# A nanobody against a gammaproteobacterial ATPase

The surface we are looking at is made of a strand, a neighbouring helix and the loops that run out of them. It mixes hydrophobic side chains with histidines and acids, and it belongs to an ATPase from Gammaproteobacteria, perhaps to just one domain of it. Our binder, a nanobody, covers it with its three CDR loops and some of its framework.

Here is the target: MHNYTVKYLFNGEPRTHSFELSQARLPVHEAAMHLLQLHLGDAENSLVMPTADSTPEEILEQAERVGLTRIEVVGLAG

And here is the starting nanobody: DVQLVESGGGVVQPGGSLRLSCVASGYTGSILWMGWYRQAPGKEREKVAHITSDGGTAYADSAKGRFTISRDESKNTVYLQMNSLRPEDTAAYYCRAYFPDQFRFYWGQGTLVTVSS

Modelled complex:
């Protein structure tokens, strides 16, 4: 297992989440997808969620549209 | 496979209290988001509360001041402490959680809460 810390702004406010994944790297767009699920994945705004076919760029663009910016994966190698 | 198992439901009088539990198993990695939904007969499912891996919480207006969501130290269990229960709180209560290693949300099977005199 690998530990990751993700730093970002949500509507301009600094936020941090840490979590553990089995994968050895965490690309920024996958971190963005997790953050989208964290903030918007509760079924109220399914129309704003990326689809299974979304590209990394589309995921990052959607994250920015809903206020998730400056996403940085600060790896604490697990 | 990932499973969420709720418990703690039952029949209680108005003004009473219940504590719901949801235990996650069959997963790898961390759980980023855990929450409770409820569905009363004939109504749409609604969010009640959630807690994130950093300890942030959010509550529906109907739950504020009466319900408290929390996680245990192992972080595989989420609780919903329900106080000052009212008949309109009668519903099936469902656990929901997001598992980043599995890249999806899962639902539990539900536990029934009945508030009646």
């Amino acid at each position: 297992m690998h530990n990751y810390t993700v730093k970002y702004l949500f509507n301009g406010e600094p936020r941090t989440h840490s979590f553990e994944l089995s994968q050895a790297r965490l690309p920024v767009h996958e971190a963005a997808m997790h953050l989208l699920q964290l903030h918007l994945g509760d079924a109220e705004n399914s129309l704003v969620m990326p689809t299974a076919d979304s590209t990394p760029e589309e995921i990052l663009e959607q994250a920015e549209r809903v206020g998730l910016t400056r996403i940085e994966v600060v790896g604490l190698a697990g | 496979d990932v499973q969420l198992v709720e418990s703690g439901g039952g029949v209680v009088q108005p003004g009473g209290s219940l504590r719901l539990s949801c235990v996650a198993s069959g997963y790898t990695g961390s759980i980023l988001w855990m929450g409770w939904y409820r569905q009363a007969p004939g109504k749409e499912r609604e969010k009640v509360a959630h807690i994130t891996s950093d300890g942030g919480t959010a509550y529906a207006d109907s739950a504020k001041g009466r319900f408290t969501i929390s996680r245990d130290e192992s972080k595989n269990t989420v609780y919903l402490q329900m106080n000052s229960l009212r008949p309109e709180d009668t519903a099936a209560y469902y656990c929901r959680a997001y598992f980043p290693d599995q890249f999806r949300f899962y639902w539990g099977q539900g536990t029934l809460v009945t508030v009646s005199s």

Every structure we discuss is predicted, and every verdict on binding is computed from those structures, with nothing measured. Numbering runs sequentially along each chain and follows no antibody scheme. In each round, a script makes one or two swaps in the current lead, the best design so far, and we compare the result with that lead.

## CDR1, CDR2 and P100 along the target's strand

We begin with T28L and G29R in CDR1. For binding to the target, the pair is predicted to be neutral. Both original residues brush target M1, and G29 also brushes target E20. Leucine finds no lasting partner, and arginine stays as peripheral as glycine. Elsewhere, binder W107 gains contact with target E44, while binder S30 loses its backbone-to-backbone hydrogen bond with target E20. We keep the starting design.

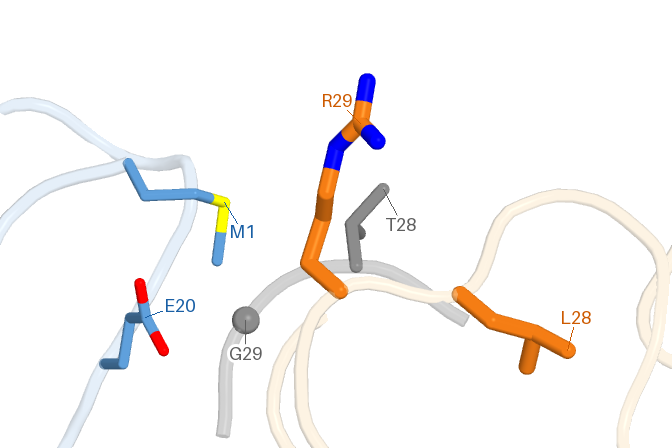
Here are T28L and G29R near target M1 and E20, with old side chains gray, new ones orange and target residues blue. In every panel, a dashed line is a polar contact in that particular model; the description keeps to bonds found in a majority of the models.

Round two, S30N with D54N, against the target: unfavorable in the prediction. In the current lead, S30 hydrogen-bonds to the backbone of target E20, and D54 in CDR2 rests against target H17. The variant cannot be placed reliably, so we cannot tell whether the extra bulk at 30 or the lost charge at 54 is responsible.

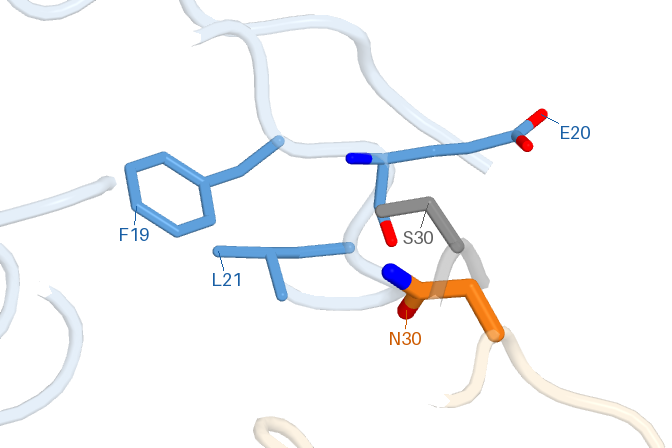
This is S30N beside target F19, E20 and L21.

Were the binder to take on S53N and P100R, the expected result would be a large loss of binding. Binder S53 hydrogen-bonds to target H17, and P100 in CDR3 sits against target L21 and H34. The variant has no dependable pose. Trading a compact, rigid ring for a long, charged chain plausibly spoils the fit, though the asparagine may contribute.

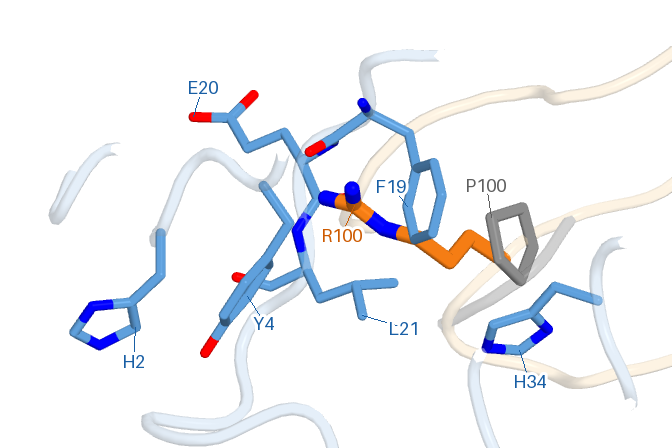
P100R is laid onto the earlier pose, among target H2, Y4, F19, E20, L21 and H34.

It is D54T with P100Y that we evaluate next, and the result is a far looser predicted binder than the current lead. The swaps alter the residues touching target H17 and target L21 and H34, respectively, and the placement becomes uncertain. Tyrosine and arginine are both much bigger than proline, so space at 100 may be limited, but neither is tested alone.

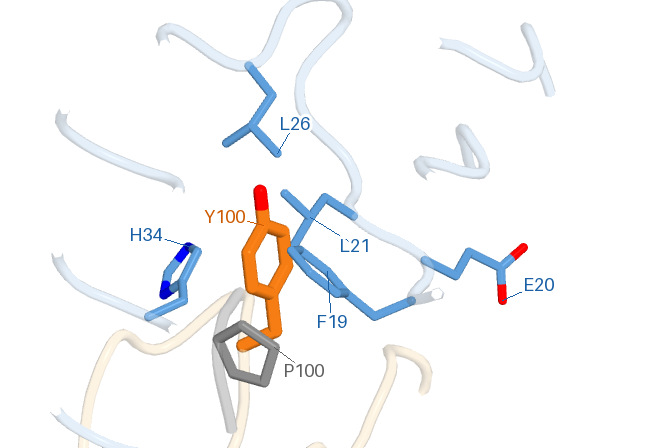
P100Y is overlaid on the earlier pose, with target F19, E20, L21, L26 and H34.

Round five is D54E alone, and for binding to the target it is computed to be detrimental. Glutamate keeps the charge of the aspartate lying against target H17 and adds one methylene. Charge alone therefore seems insufficient in this setting, although without a trustworthy pose we cannot see why.

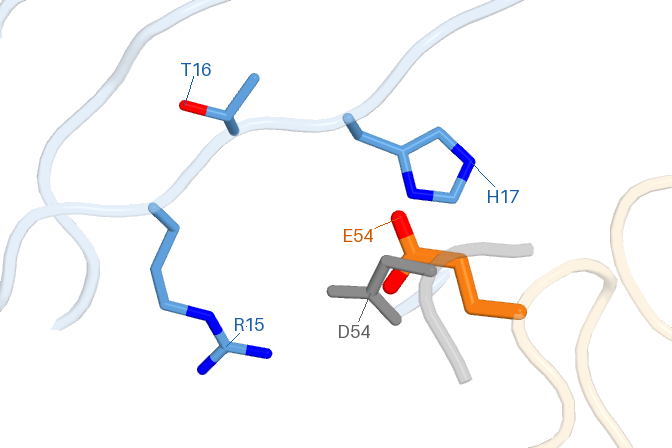
We see D54E next to target R15, T16 and H17.

## CDR3 and the target's helix

R96L with Y98W, against the target: strongly unfavorable, as modelled. Binder R96 hydrogen-bonds to the backbone of target G41. Binder Y98 hydrogen-bonds to target H34 and lies against both H34 and Q37. Leucine's side chain cannot donate a hydrogen bond, and tryptophan replaces the phenol with a larger ring system. Either could explain why the variant finds no clear placement.

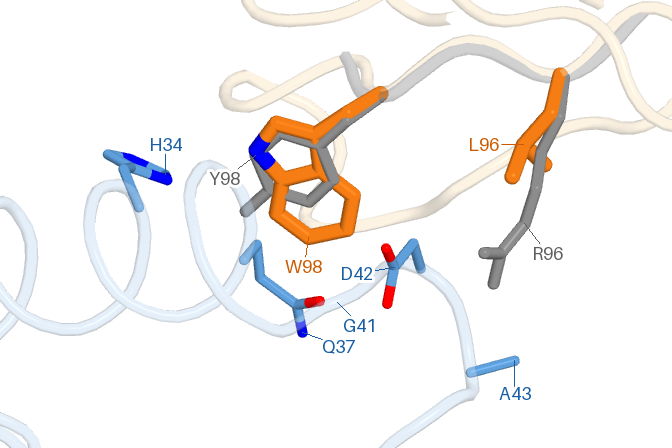
Y98W and R96L are set on the earlier pose, with target H34, Q37, G41, D42 and A43.

Were the binder to take on just Y98F, the predicted result would be a loss of binding. The ring that meets target H34 and Q37 remains, and only the hydroxyl goes, yet the pose becomes unreliable. That suggests the hydrogen bond to H34 matters.

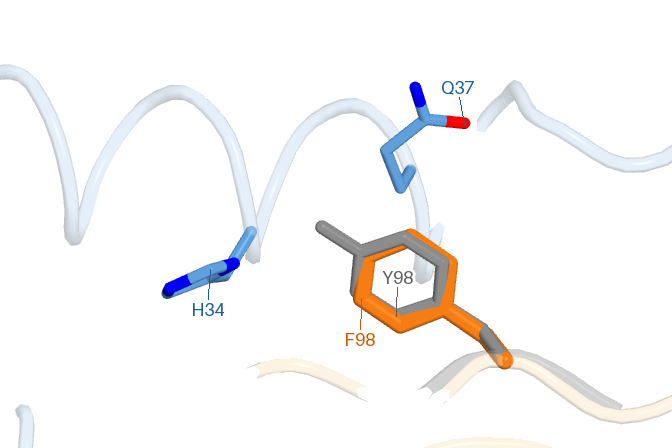
Y98F is superimposed on the earlier pose beside target H34 and Q37.

It is F105T that we evaluate in round eight, and it gives a far tighter predicted binder than the current lead. Phenylalanine leans on target Q37 and G41, whereas threonine holds no steady contact. The gains appear in CDR1: binder L32 now reaches target Q37, and binder W33 hydrogen-bonds to that residue's side chain and backbone, although binder R96 lets go of target G41. Perhaps removing the ring lets the end of the helix settle against CDR1. We carry F105T forward.

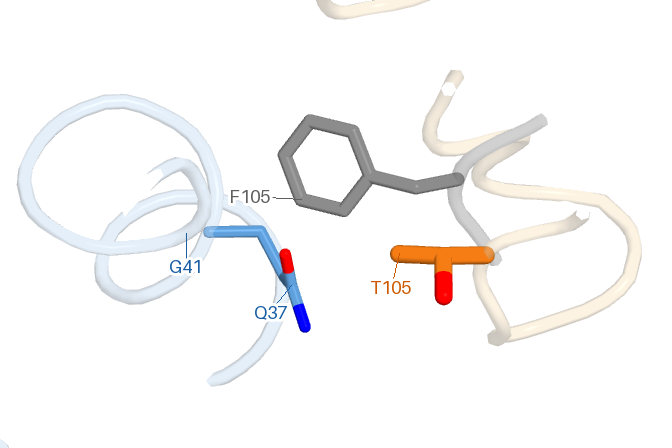
This view shows F105T with target Q37 and G41.

## Between strand and helix, and around the rim

Now come L32H and T52K. For binding to the target, they are predicted to be severely detrimental. Binder L32 bridges strand and helix, touching target H17, F19, H34, Q37 and L38, and binder T52 in CDR2 also meets L38. No reliable pose emerges. A polar ring and a charged amine probably suit this partly hydrophobic patch poorly, since burying such groups costs them their contact with water.

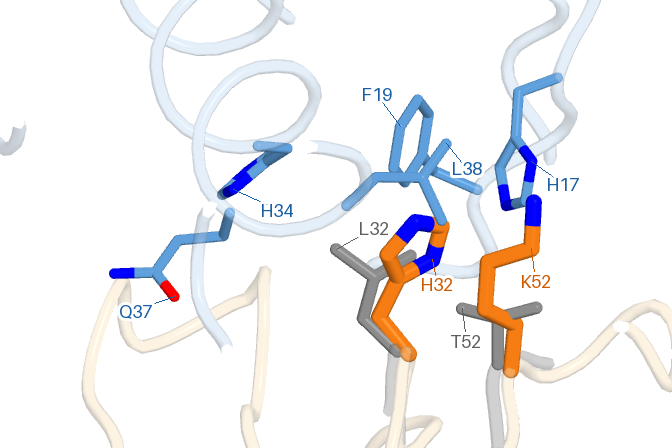
L32H and T52K are laid onto the earlier pose, with target H17, F19, H34, Q37 and L38.

S30W with L32T, against the target: strongly unfavorable in the computation. Tryptophan lies against target E20, which serine only grazes in the current lead. But threonine keeps only target L38 from leucine's broad footprint. The lost bridge looks the likelier cause, though the two swaps are not separated.

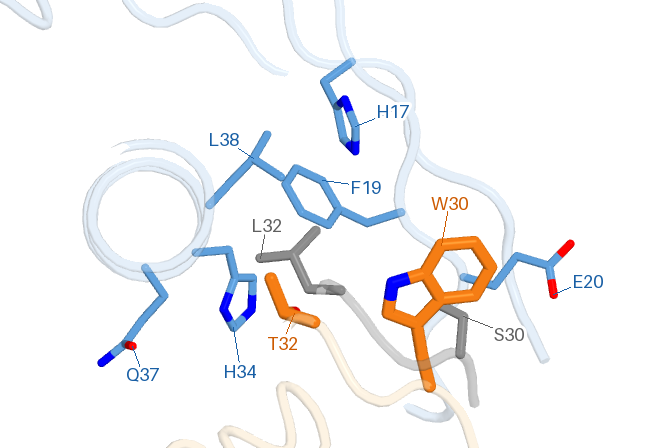
L32T and S30W appear with target H17, F19, E20, H34, Q37 and L38.

Were the binder to take on Q102E and T105F, we would expect essentially no change in binding. Position 102 in CDR3 has no stable partner either way. The restored phenylalanine returns to target Q37 and G41, binder R96 regains its bond, and binder L32 and W33 give up their gains at Q37. Binder S30 also picks up target F19. The contacts do not explain why undoing F105T costs so little here, so treat our account of round eight with caution. The current lead stays.

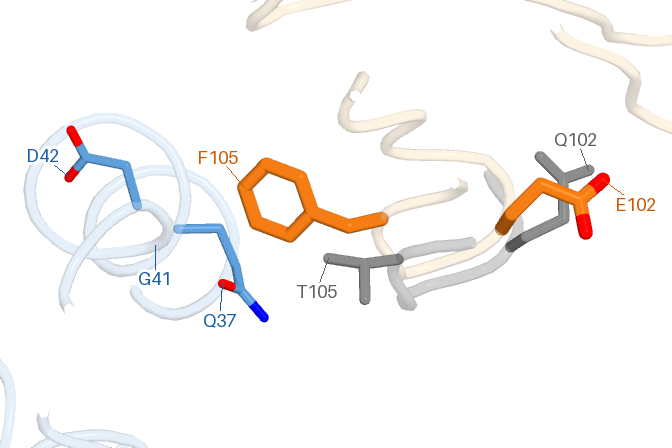
Here are T105F and Q102E, with target Q37, G41 and D42.

It is S30G with A58S under evaluation in round twelve, and the modelled result is a tighter binder than the current lead. Where serine only grazes target E20, glycine makes a backbone-to-backbone hydrogen bond, perhaps because it can adopt angles that other residues find awkward. In CDR2, alanine has no steady contact, while the new S58 hydrogen-bonds to target D42. Either could supply the gain, and we keep both.

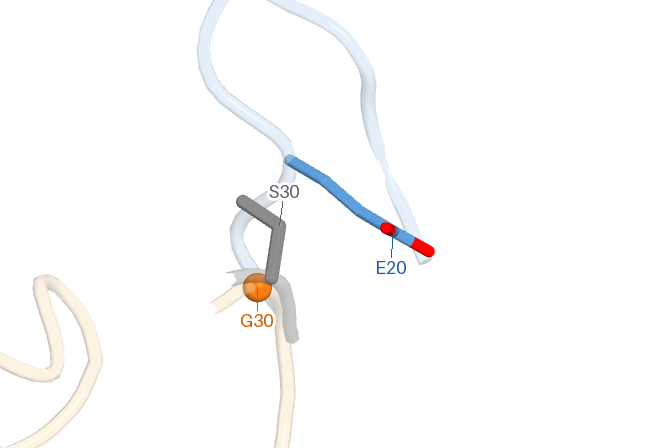
S30G is shown alongside target E20.

Next are L32F and D54G. For binding to the target, the pair is computed to be highly detrimental, and the binder's position becomes uncertain. Phenylalanine may be too bulky for leucine's place against target F19, H34 and L38, while glycine removes the side chain that rests on target H17.

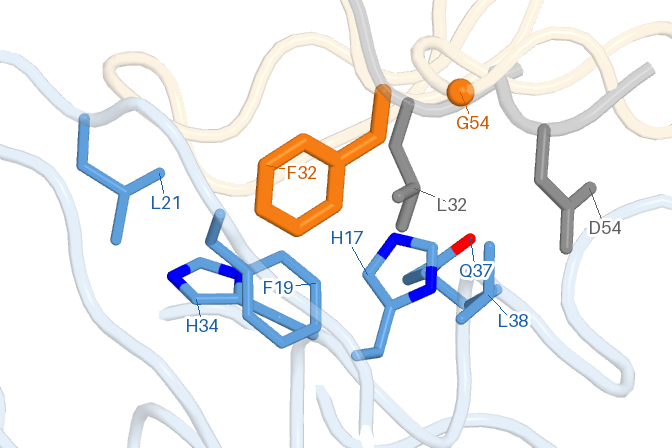
L32F and D54G are drawn with target H17, F19, L21, H34, Q37 and L38.

S53D with D54E, against the target: favorable in the prediction. Binder S53 by now only skims target H17. Aspartate hydrogen-bonds to it, and E54 continues to lie against it. Carboxylates are good partners for a histidine's ring NH, which may explain the gain. Meanwhile binder S58 loses its bond to target D42, and binder W33 its packing against target Q37. Remember that D54E alone does worse in the starting design, so its effect may depend on its neighbours, or D53 may outweigh its cost. Both swaps join the current lead.

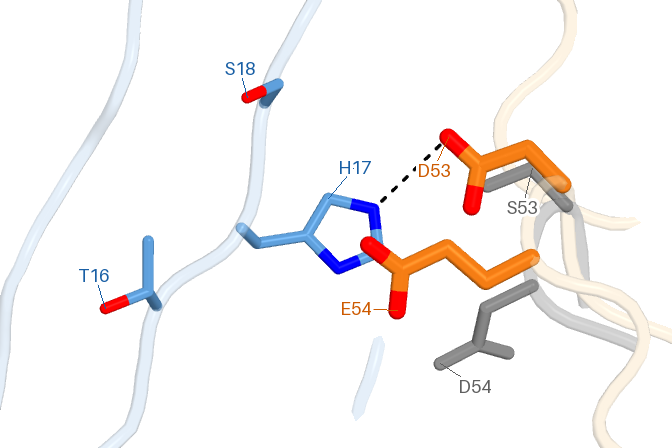
We see S53D and D54E beside target T16, H17 and S18.

## The helix face and the loops beside it

Were the binder to take on Y98N and F103N, the predicted result would be a steep loss of binding. These CDR3 rings cover the helix, Y98 at target H34 and Q37, and F103 at target E30, M33 and H34. Small, polar asparagines probably cannot replace that surface, and the variant has no convincing placement.

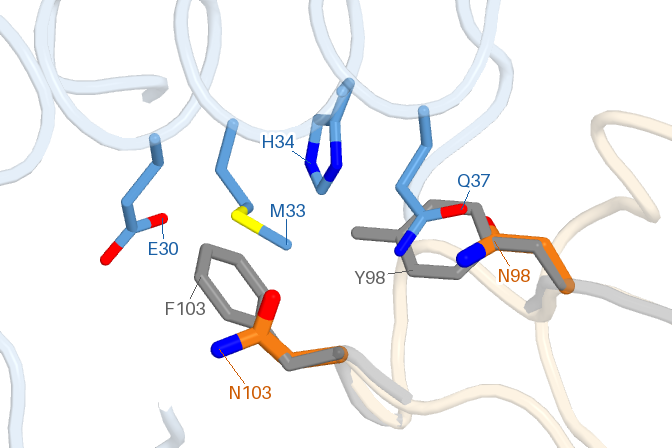
F103N and Y98N are overlaid on the earlier pose, with target E30, M33, H34 and Q37.

It is L32W alone that we evaluate now, and the result is a far looser predicted binder than the current lead. Leucine fits between the target's strand and helix, while the tryptophan variant cannot be placed with confidence. This isolates position 32 and supports the idea that the site has little room for a big ring.

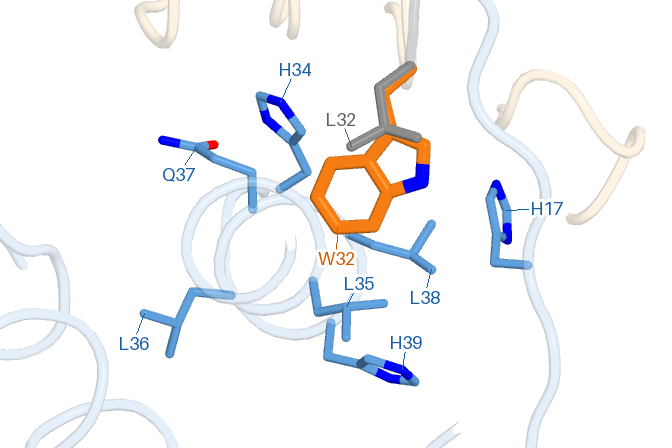
L32W is set on the earlier pose, with target H17 and H34 through H39.

Round seventeen brings L32V and F103Y. For binding to the target, they are neutral in the model. Valine keeps target F19, Q37 and L38 but loses H17 and H34. Tyrosine keeps phenylalanine's helix contacts and adds target A52. Binder W33, K47 and H50 also gain contacts, with target Q37, E44 and G41 respectively, so gains may offset losses. Valine is shaped like the threonine of round ten, which hints that hydrophobicity matters at 32. Neither swap is kept.

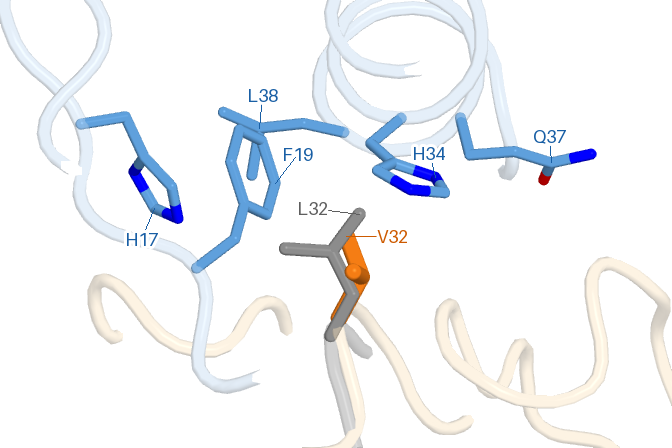
This is L32V among target H17, F19, H34, Q37 and L38.

Y98F with D101A, against the target: strongly unfavorable, by prediction. Binder D101 touches target L21 and S22 and hydrogen-bonds to the backbone and side chain of S22. Alanine's methyl cannot make those bonds, Y98F again removes the hydroxyl facing target H34, and no dependable pose remains. The drop is larger than for Y98F alone, suggesting that D101 contributes, though the current lead has changed in between.

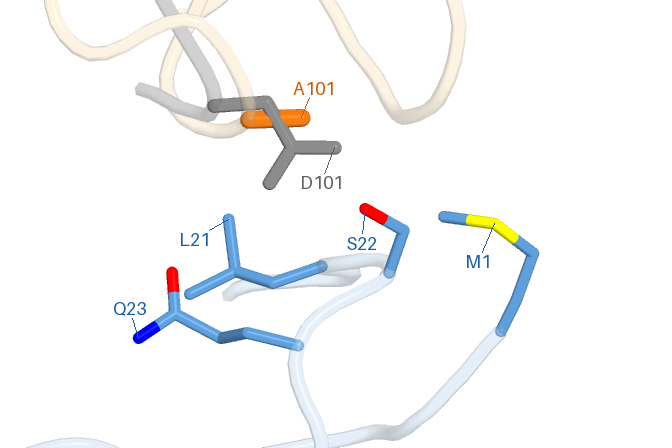
D101A appears with target M1, L21, S22 and Q23.

Were the binder to take on T105S, the expected result would be no real change in binding. Threonine only brushes target Q37, and serine has no lasting contact, so the methyl group seems to matter little. We keep threonine.

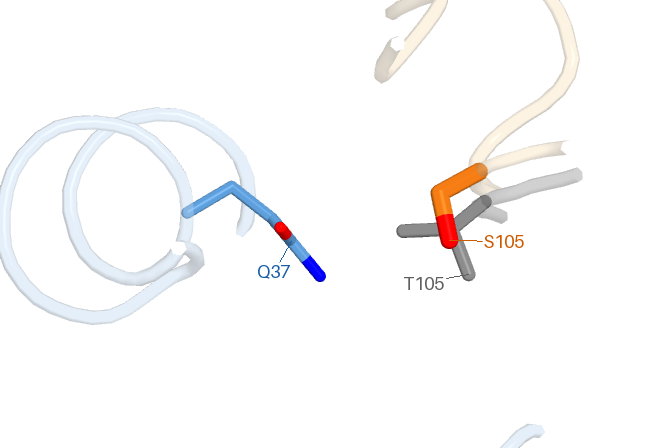
Here is T105S near target Q37.

## The whole interface

The best design overall is the one from round fourteen. It carries S30G, S53D, D54E, A58S and F105T, has a confidently modelled interface, and is predicted to bind far better than the start.

Its sequence is: DVQLVESGGGVVQPGGSLRLSCVASGYTGGILWMGWYRQAPGKEREKVAHITDEGGTSYADSAKGRFTISRDESKNTVYLQMNSLRPEDTAAYYCRAYFPDQFRTYWGQGTLVTVSS

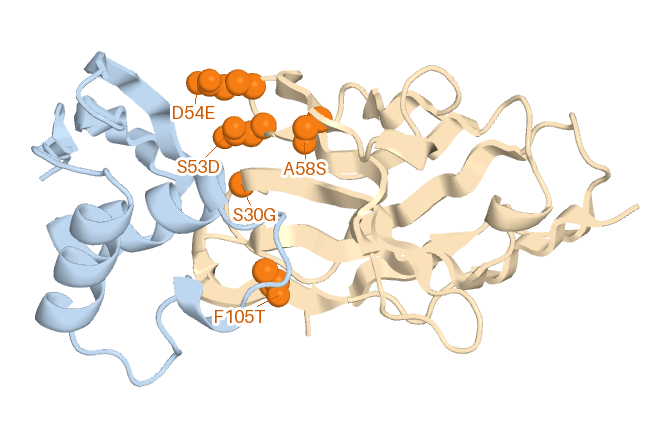
The whole final complex has the target in pale blue and the binder in pale orange, with side chains that differ from the start as orange spheres.

So what does this target want? At the centre, the predictions favor a medium-sized aliphatic residue at binder position 32, with leucine bridging strand and helix and valine tolerated alongside F103Y. In CDR3 they favor Y98 with its hydroxyl toward target H34, a compact P100, D101 bonded to target S22, and an aromatic ring at 103. Of these, only 32 and 98 are tested by single swaps.

Around that centre, they favor glycine at 30 against the backbone of target E20, introduced together with S58, and the acidic pair D53 and E54 at target H17. Threonine or serine suits 105, apparently letting binder W33 bond to target Q37, although phenylalanine does about as well when paired with E102. The binder's framework residues Y37 and K47 hold target D42 in both the starting and final designs, but are never varied.

What the predictions disfavor is a bulky or polar residue at 32, a large one at 100, and stripping CDR3 of the rings at 98 and 103 or of its hydrogen bonds to target H34 and S22.